Side-chain changes in a minibinder against Mycoplasma RuvA

The surface this binder covered was a mostly helical patch on the Mycoplasma Holliday junction branch migration complex subunit RuvA. It mixed aliphatic side chains with lysines and acidic residues, and included a short glycine and tyrosine loop. The binder was a helical miniprotein of 64 residues.

Target sequence: MNDYINGLLHKIDDKYLYIELNNSGYRFLYLKTDLKDLKLNQNNQVYVAINVIDNVFKYYGFKNQLIRDLFELLININTIGEKTAFLILENYNYNELIDIFKNGRTDKILQLKGIGNYTARLIINSVQKELFNNKISDKKNKVITSLEKLGYKTKDIYKIIINIDEDMNIEDLTKYVLEQLSYLHN

Starting binder sequence: MTYRELLRKYRRENPYMAIVLELIREIFGDDAEFERFVAKFGSEAEFDAFVGRHAPRRRAKVAQ

Computed backbone of the complex, before any changes:
């Protein structure tokens, strides 16, 4: 499977970019934010990703290798498709994405159109596990889930809970986080 | 007080506090663990005040 392709970009339309290499034409779905880095009628390098939906192969071309790697990670998350992945990748640059995932910024994913609370947390947790070998403990996740149901903002919860010692038992964790939240909303 | 006693009391006196109690209970694996959490508050009055601070301030979002 090709990691990248370097060839003549002879056409771009609303859906595809078209690259010719060795007398073969290839077409790739692409991020609209990559348009500024694509040069029509010149050689362009794109990093390739492939997805299979209902036995149909879809090909994607990215200007940035690390963004391609994130796309592949995102579409492998259960319930996450290309549409949600493109939404995330078109709204944040690479450095912003790394900050969001490293620091568990679920709030930044939630503010994107059509992404619910469960999906945003699934995305953050899955990416953290794969990229940083970090995981929010089941203990912390139980607290976060219930506090969101109580109506507290995800941003406020994560600000309090992300750096709490994993040695704290669930009773003390729950009490501490709720006390801090009530203090913030006085 | 046990979880069931607290829930019965709050359902009678303030249904919003009962909702908060149910959501807090979900954090814990069983009633014993929840009751250890309640014991951290020193008194029933302190626990009631704690639950009350989280109930009438906002409408809890029920799981959709």

All structures and effects on binding were computed, and none was measured. Each step applied one or more mutations to the running best and was compared with it.

1. K40D changed a lysine in binder helix 3 that lay against target E171 and D172, with a salt bridge to D172 and a backbone hydrogen bond to K175. Predicted binding went down sharply. The variant could not be placed on the target with confidence, but a carboxylate beside two acidic residues probably turned attraction into repulsion.

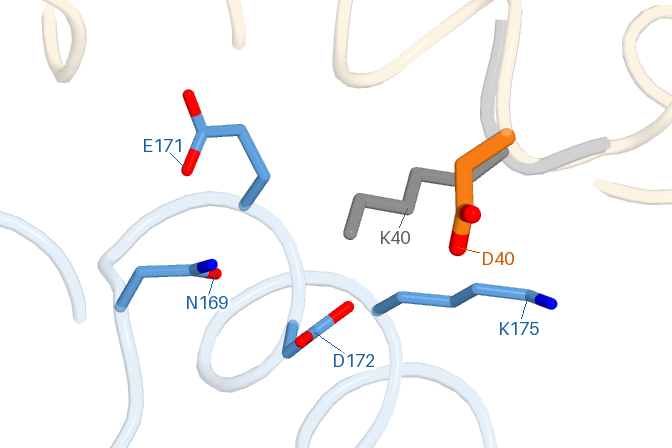
K40D laid onto the earlier pose, with the old side chain gray, the new one orange, and target N169, E171, D172 and K175 blue. Here and below, any dashes link polar atoms that lie close in one sampled model; only those that persist from model to model count as bonds in the text.

2. R36P replaced a helix 3 arginine that rested on target E171 and formed a salt bridge with it. In the modelled complex this was a strongly affinity-reducing change. No reliable pose emerged. Proline removes the charge and also tends to disrupt a helix, and either effect could have been responsible.

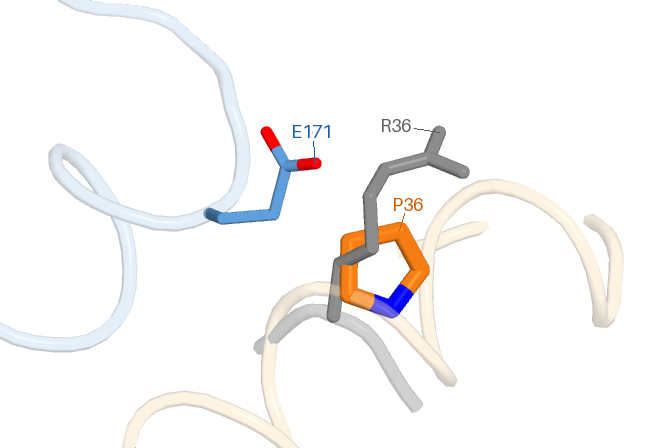
Binder R36P beside target E171.

3. L23F altered a helix 2 leucine that contacted target K149 and L150 and made a backbone hydrogen bond to S146. Adding it was predicted to make binding weaker. The binding geometry became uncertain, perhaps because the rigid aromatic ring was too bulky for a position so close to the target helix.

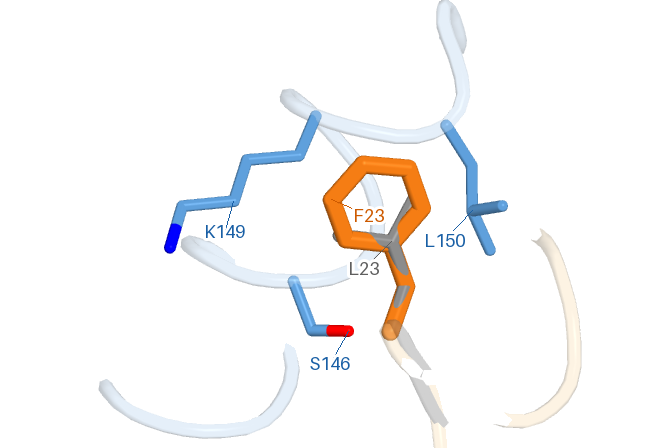
Binder L23F with target S146, K149 and L150.

4. E33L swapped out a helix 3 glutamate that touched target I170 and sat near the like-charged E171. There was reason to expect neither stronger nor weaker binding, so the starting design remained the running best. The leucine only grazed E171. Any relief from charge repulsion may have been offset by losing the I170 contact.

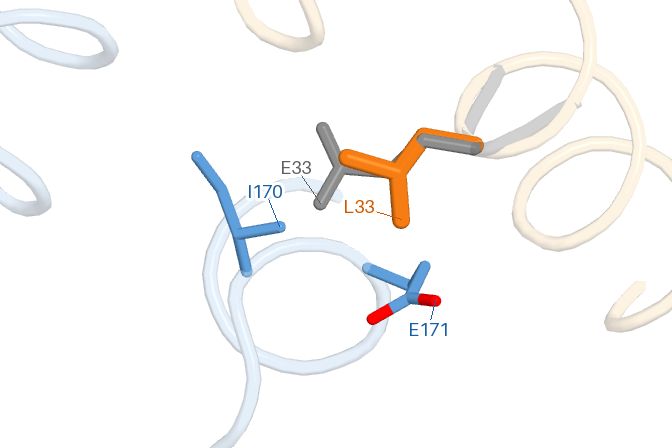
Binder E33L with target I170 and E171.

5. R57V replaced a helix 4 arginine that had no persistent target contact. Predicted binding went up by a large margin, and this variant became the running best. The valine settled against target L150, G151 and Y152. Binder H54 also reached target L150, binder R58 hydrogen-bonded to the backbone of target K149, and binder K61 leaned on that same lysine. A compact nonpolar side chain probably fitted the loop and let the rest of helix 4 engage.

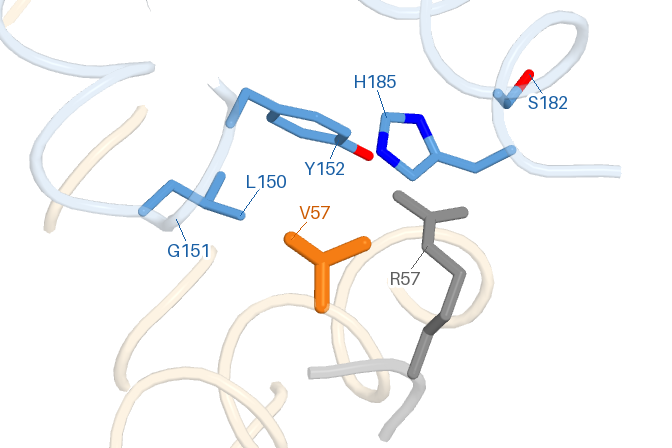
Binder R57V with target L150, G151, Y152, S182 and H185.

6. E33T put threonine in place of the glutamate next to target I170 and E171. On the R57V background, it was computed to reduce affinity greatly. There was no dependable pose from which to read an explanation. Threonine is a relatively poor helix former, though whether that mattered here was unclear.

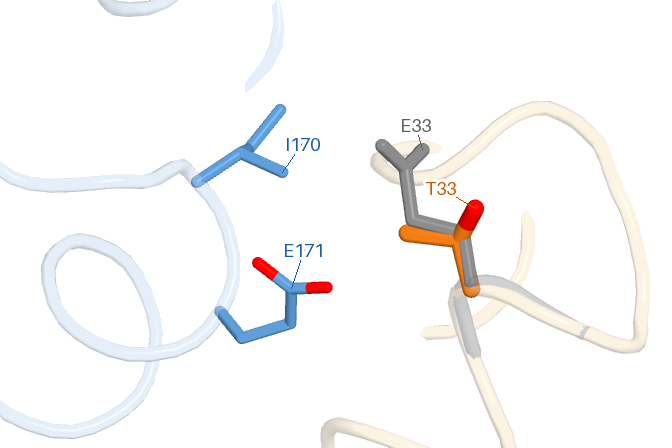
Binder E33T near target I170 and E171.

7. R58K changed the helix 4 arginine that hydrogen-bonded to the backbone of target K149 and rested on L150. This mutation was expected to make binding much weaker. The lysine kept both interactions, while binder K61 lost its contact with target K149. That small difference did not explain so large a drop.

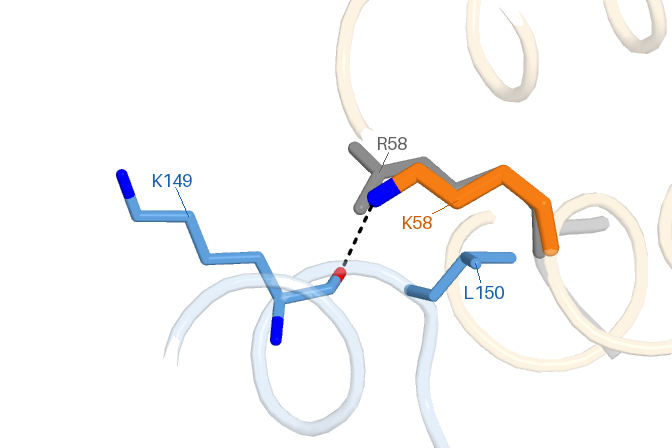
Binder R58K with target K149 and L150.

8. L23V shortened the leucine that lay on target K149 and L150 and had a backbone hydrogen bond to S146. The calculations gave reason to expect weaker binding. Valine touched all three residues but lacked the hydrogen bond. Binder H54 and V57 also came away from target L150, and binder K61 from target K149, suggesting that in this background the change unsettled helix 4.

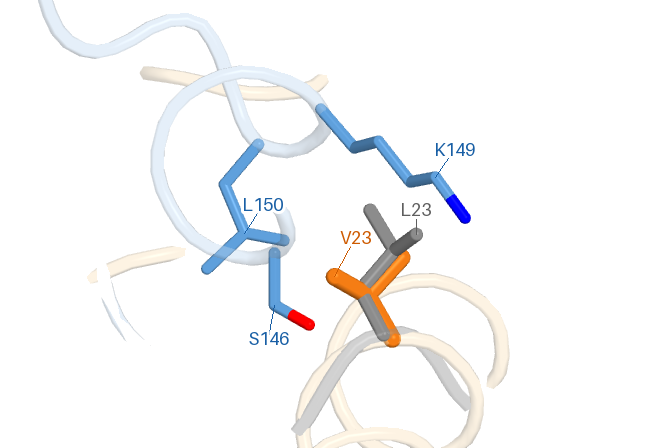
Binder L23V with target S146, K149 and L150.

9. R58A removed most of the arginine that reached target L150 and the backbone of K149. Predicted binding went up, making R57V+R58A the running best. The alanine only brushed L150. Binder K61 moved from target K149 to L150, and binder H54 lost its L150 contact. Since alanine outranked both arginine and lysine, a long positive side chain near target K149 may have cost more than its hydrogen bond returned.

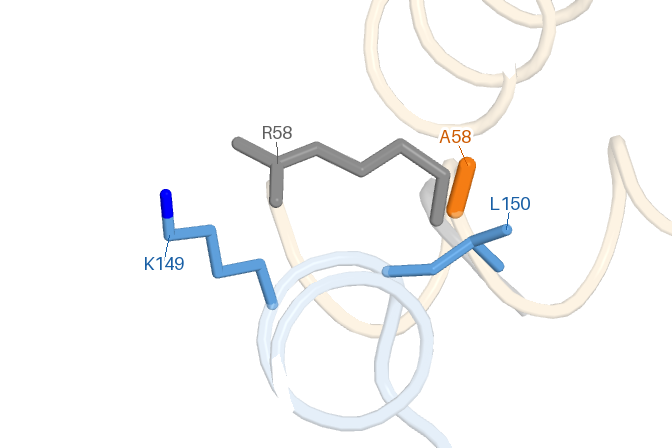
Binder R58A with target K149 and L150.

10. E26Q+H54M+V57K changed helices 2 and 4 together. Binder E26 had formed a salt bridge with target K149, binder H54 had hydrogen-bonded to target Y152 and touched L178 and S182, and binder V57 had covered target L150, G151, Y152 and H185. The combination was strongly affinity-reducing in the prediction. Glutamine made only a hydrogen bond to K149, methionine skimmed L150, Y152 and L178, and lysine retained just Y152. Elsewhere, binder I27 and K40 gained target K142 and K175, respectively, while binder F50 and K61 lost target E179 and G151. Poorer loop packing and lost polar pairings were plausible causes, but no single mutation could be blamed.

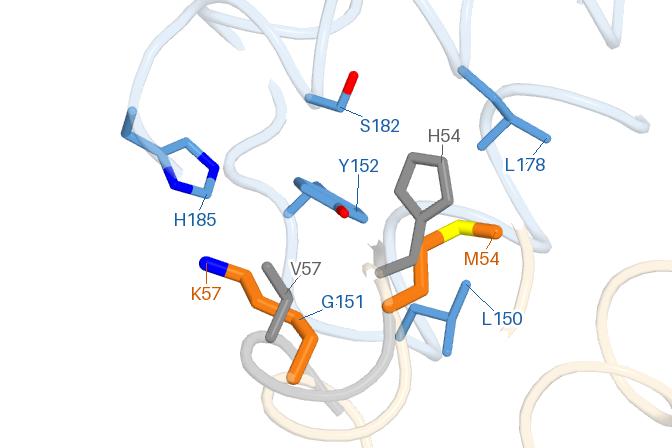
Binder V57K and H54M with target L150, G151, Y152, L178, S182 and H185.

11. T2S altered a loop residue near the binder's N terminus that had no lasting contact with the target. Adding it was predicted to make binding no different, and it was not kept. Serine made no stable contact either, as seemed natural for a conservative change outside the interface.

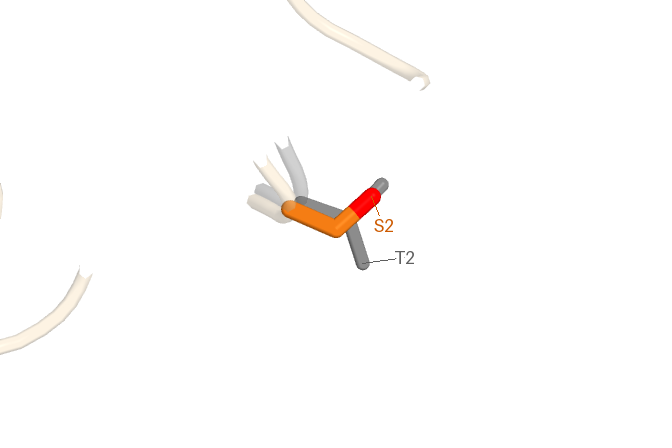
Binder T2S, with no target residue near enough to draw.

12. R8E+F28M+K40L spanned helices 1, 2 and 3. Binder R8 had no regular target contact, F28 sat on target I170, E171 and T174, and binder K40 touched target E171 and paired with D172. Binding was expected to be neither stronger nor weaker, and the set was left behind. The new glutamate stayed off the target, methionine kept the phenylalanine's partners, and leucine contacted E171 and K175. Binder E26 gained a hydrogen bond to target S146 as binder L23 lost its own, and binder E33 left target I170. The D172 salt bridge thus seemed dispensable in this combination, hinting that K40D had suffered largely from its negative charge.

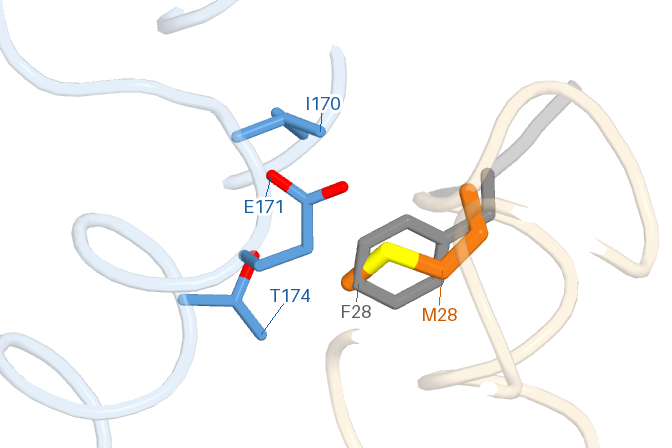
Binder F28M with target I170, E171 and T174.

13. E33T again replaced the glutamate that touched target I170 near E171, now on R57V+R58A. Predicted binding stayed put, and so did the running best. Threonine lay against target E171, and binder E26 picked up a hydrogen bond to target S146. Only R58A separated this variant from the one in step 6, so the effect apparently depended on background, although the contacts did not show why.

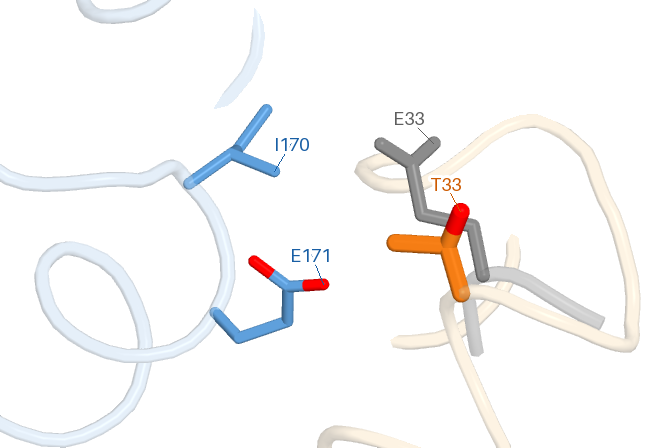
Binder E33T alongside target I170 and E171.

14. L23V+F28M+E33T combined mutations in helices 2 and 3. The leucine had engaged target S146, K149 and L150, the phenylalanine I170, E171 and T174, and the glutamate I170. In the modelled complex this was an affinity-enhancing change, and all three mutations entered the running best. Valine contacted S146 and L150, methionine preserved the ring's contacts, and threonine met E171. Binder E26 added a backbone hydrogen bond to target K142 and a hydrogen bond to S146, while binder I27 reached target L147. Smaller or more flexible side chains may together have let helix 2 seat more closely. Neither L23V nor E33T had helped alone, and F28M was never tried alone, so the credit belonged to the set.

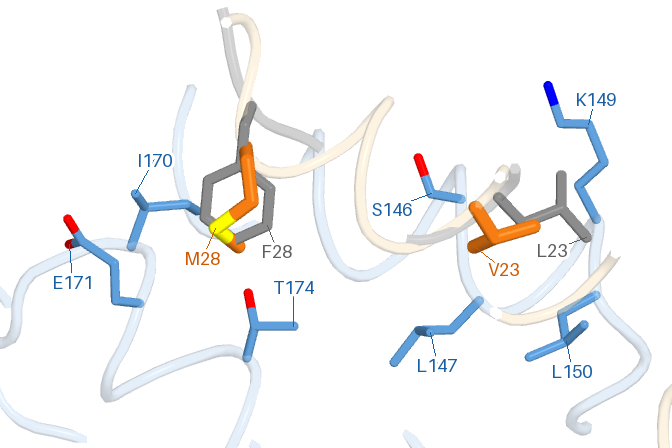
Binder F28M and L23V with target S146, L147, K149, L150, I170, E171 and T174.

15. V23A trimmed the helix 2 valine that rested on target S146 and L150. It was predicted to make little difference to binding, so valine was retained. Alanine still reached L150 but no longer touched S146, suggesting that a small side chain sufficed in this background.

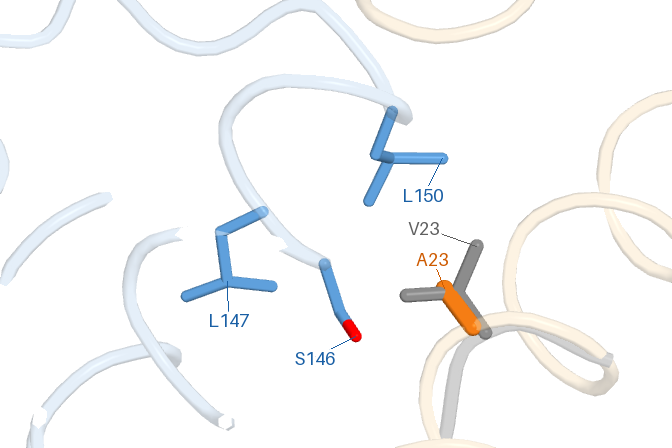
Binder V23A with target S146, L147 and L150.

The best design overall came from step 14 and carried L23V+F28M+E33T+R57V+R58A. Its predicted binding was far better than that of the start, and its interface was modelled with confidence.

Final binder sequence: MTYRELLRKYRRENPYMAIVLEVIREIMGDDATFERFVAKFGSEAEFDAFVGRHAPVARAKVAQ

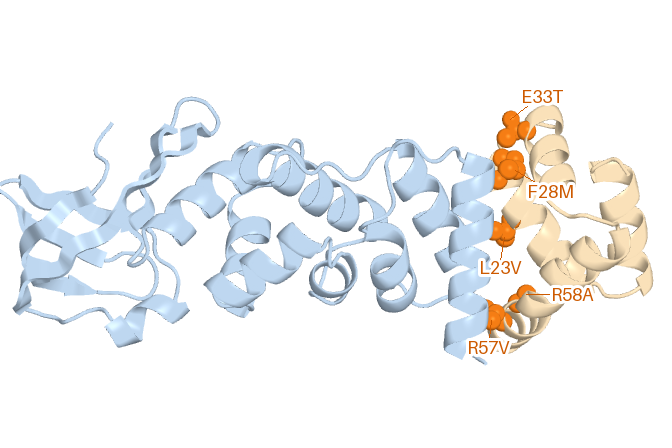
The whole final complex, with the target pale blue, the binder pale orange, and side chains that differ from the start as orange spheres.

For this target, the predictions most clearly favored a compact nonpolar residue at binder position 57, against target G151 and Y152, with alanine beside it at 58. They also favored valine at 23, methionine at 28 and threonine at 33 when these came together. The remaining nonpolar interface, never varied here, placed binder V20 on target L150, binder I24 and F50 on target L178, binder I27 on target V143, L147 and I170, and binder F37 and F41 along target K175.

Around that core, the favored design matched binder E26 to target K149, binder R36 to target E171 and binder K40 to target D172, while binder H54 hydrogen-bonded to target Y152. Leucine at 40 was tolerated in one combination. On the binder, the predictions argued against an acid at 40, proline at 36, phenylalanine at 23, lysine at 58, and giving up the E26, H54 and V57 interactions all at once.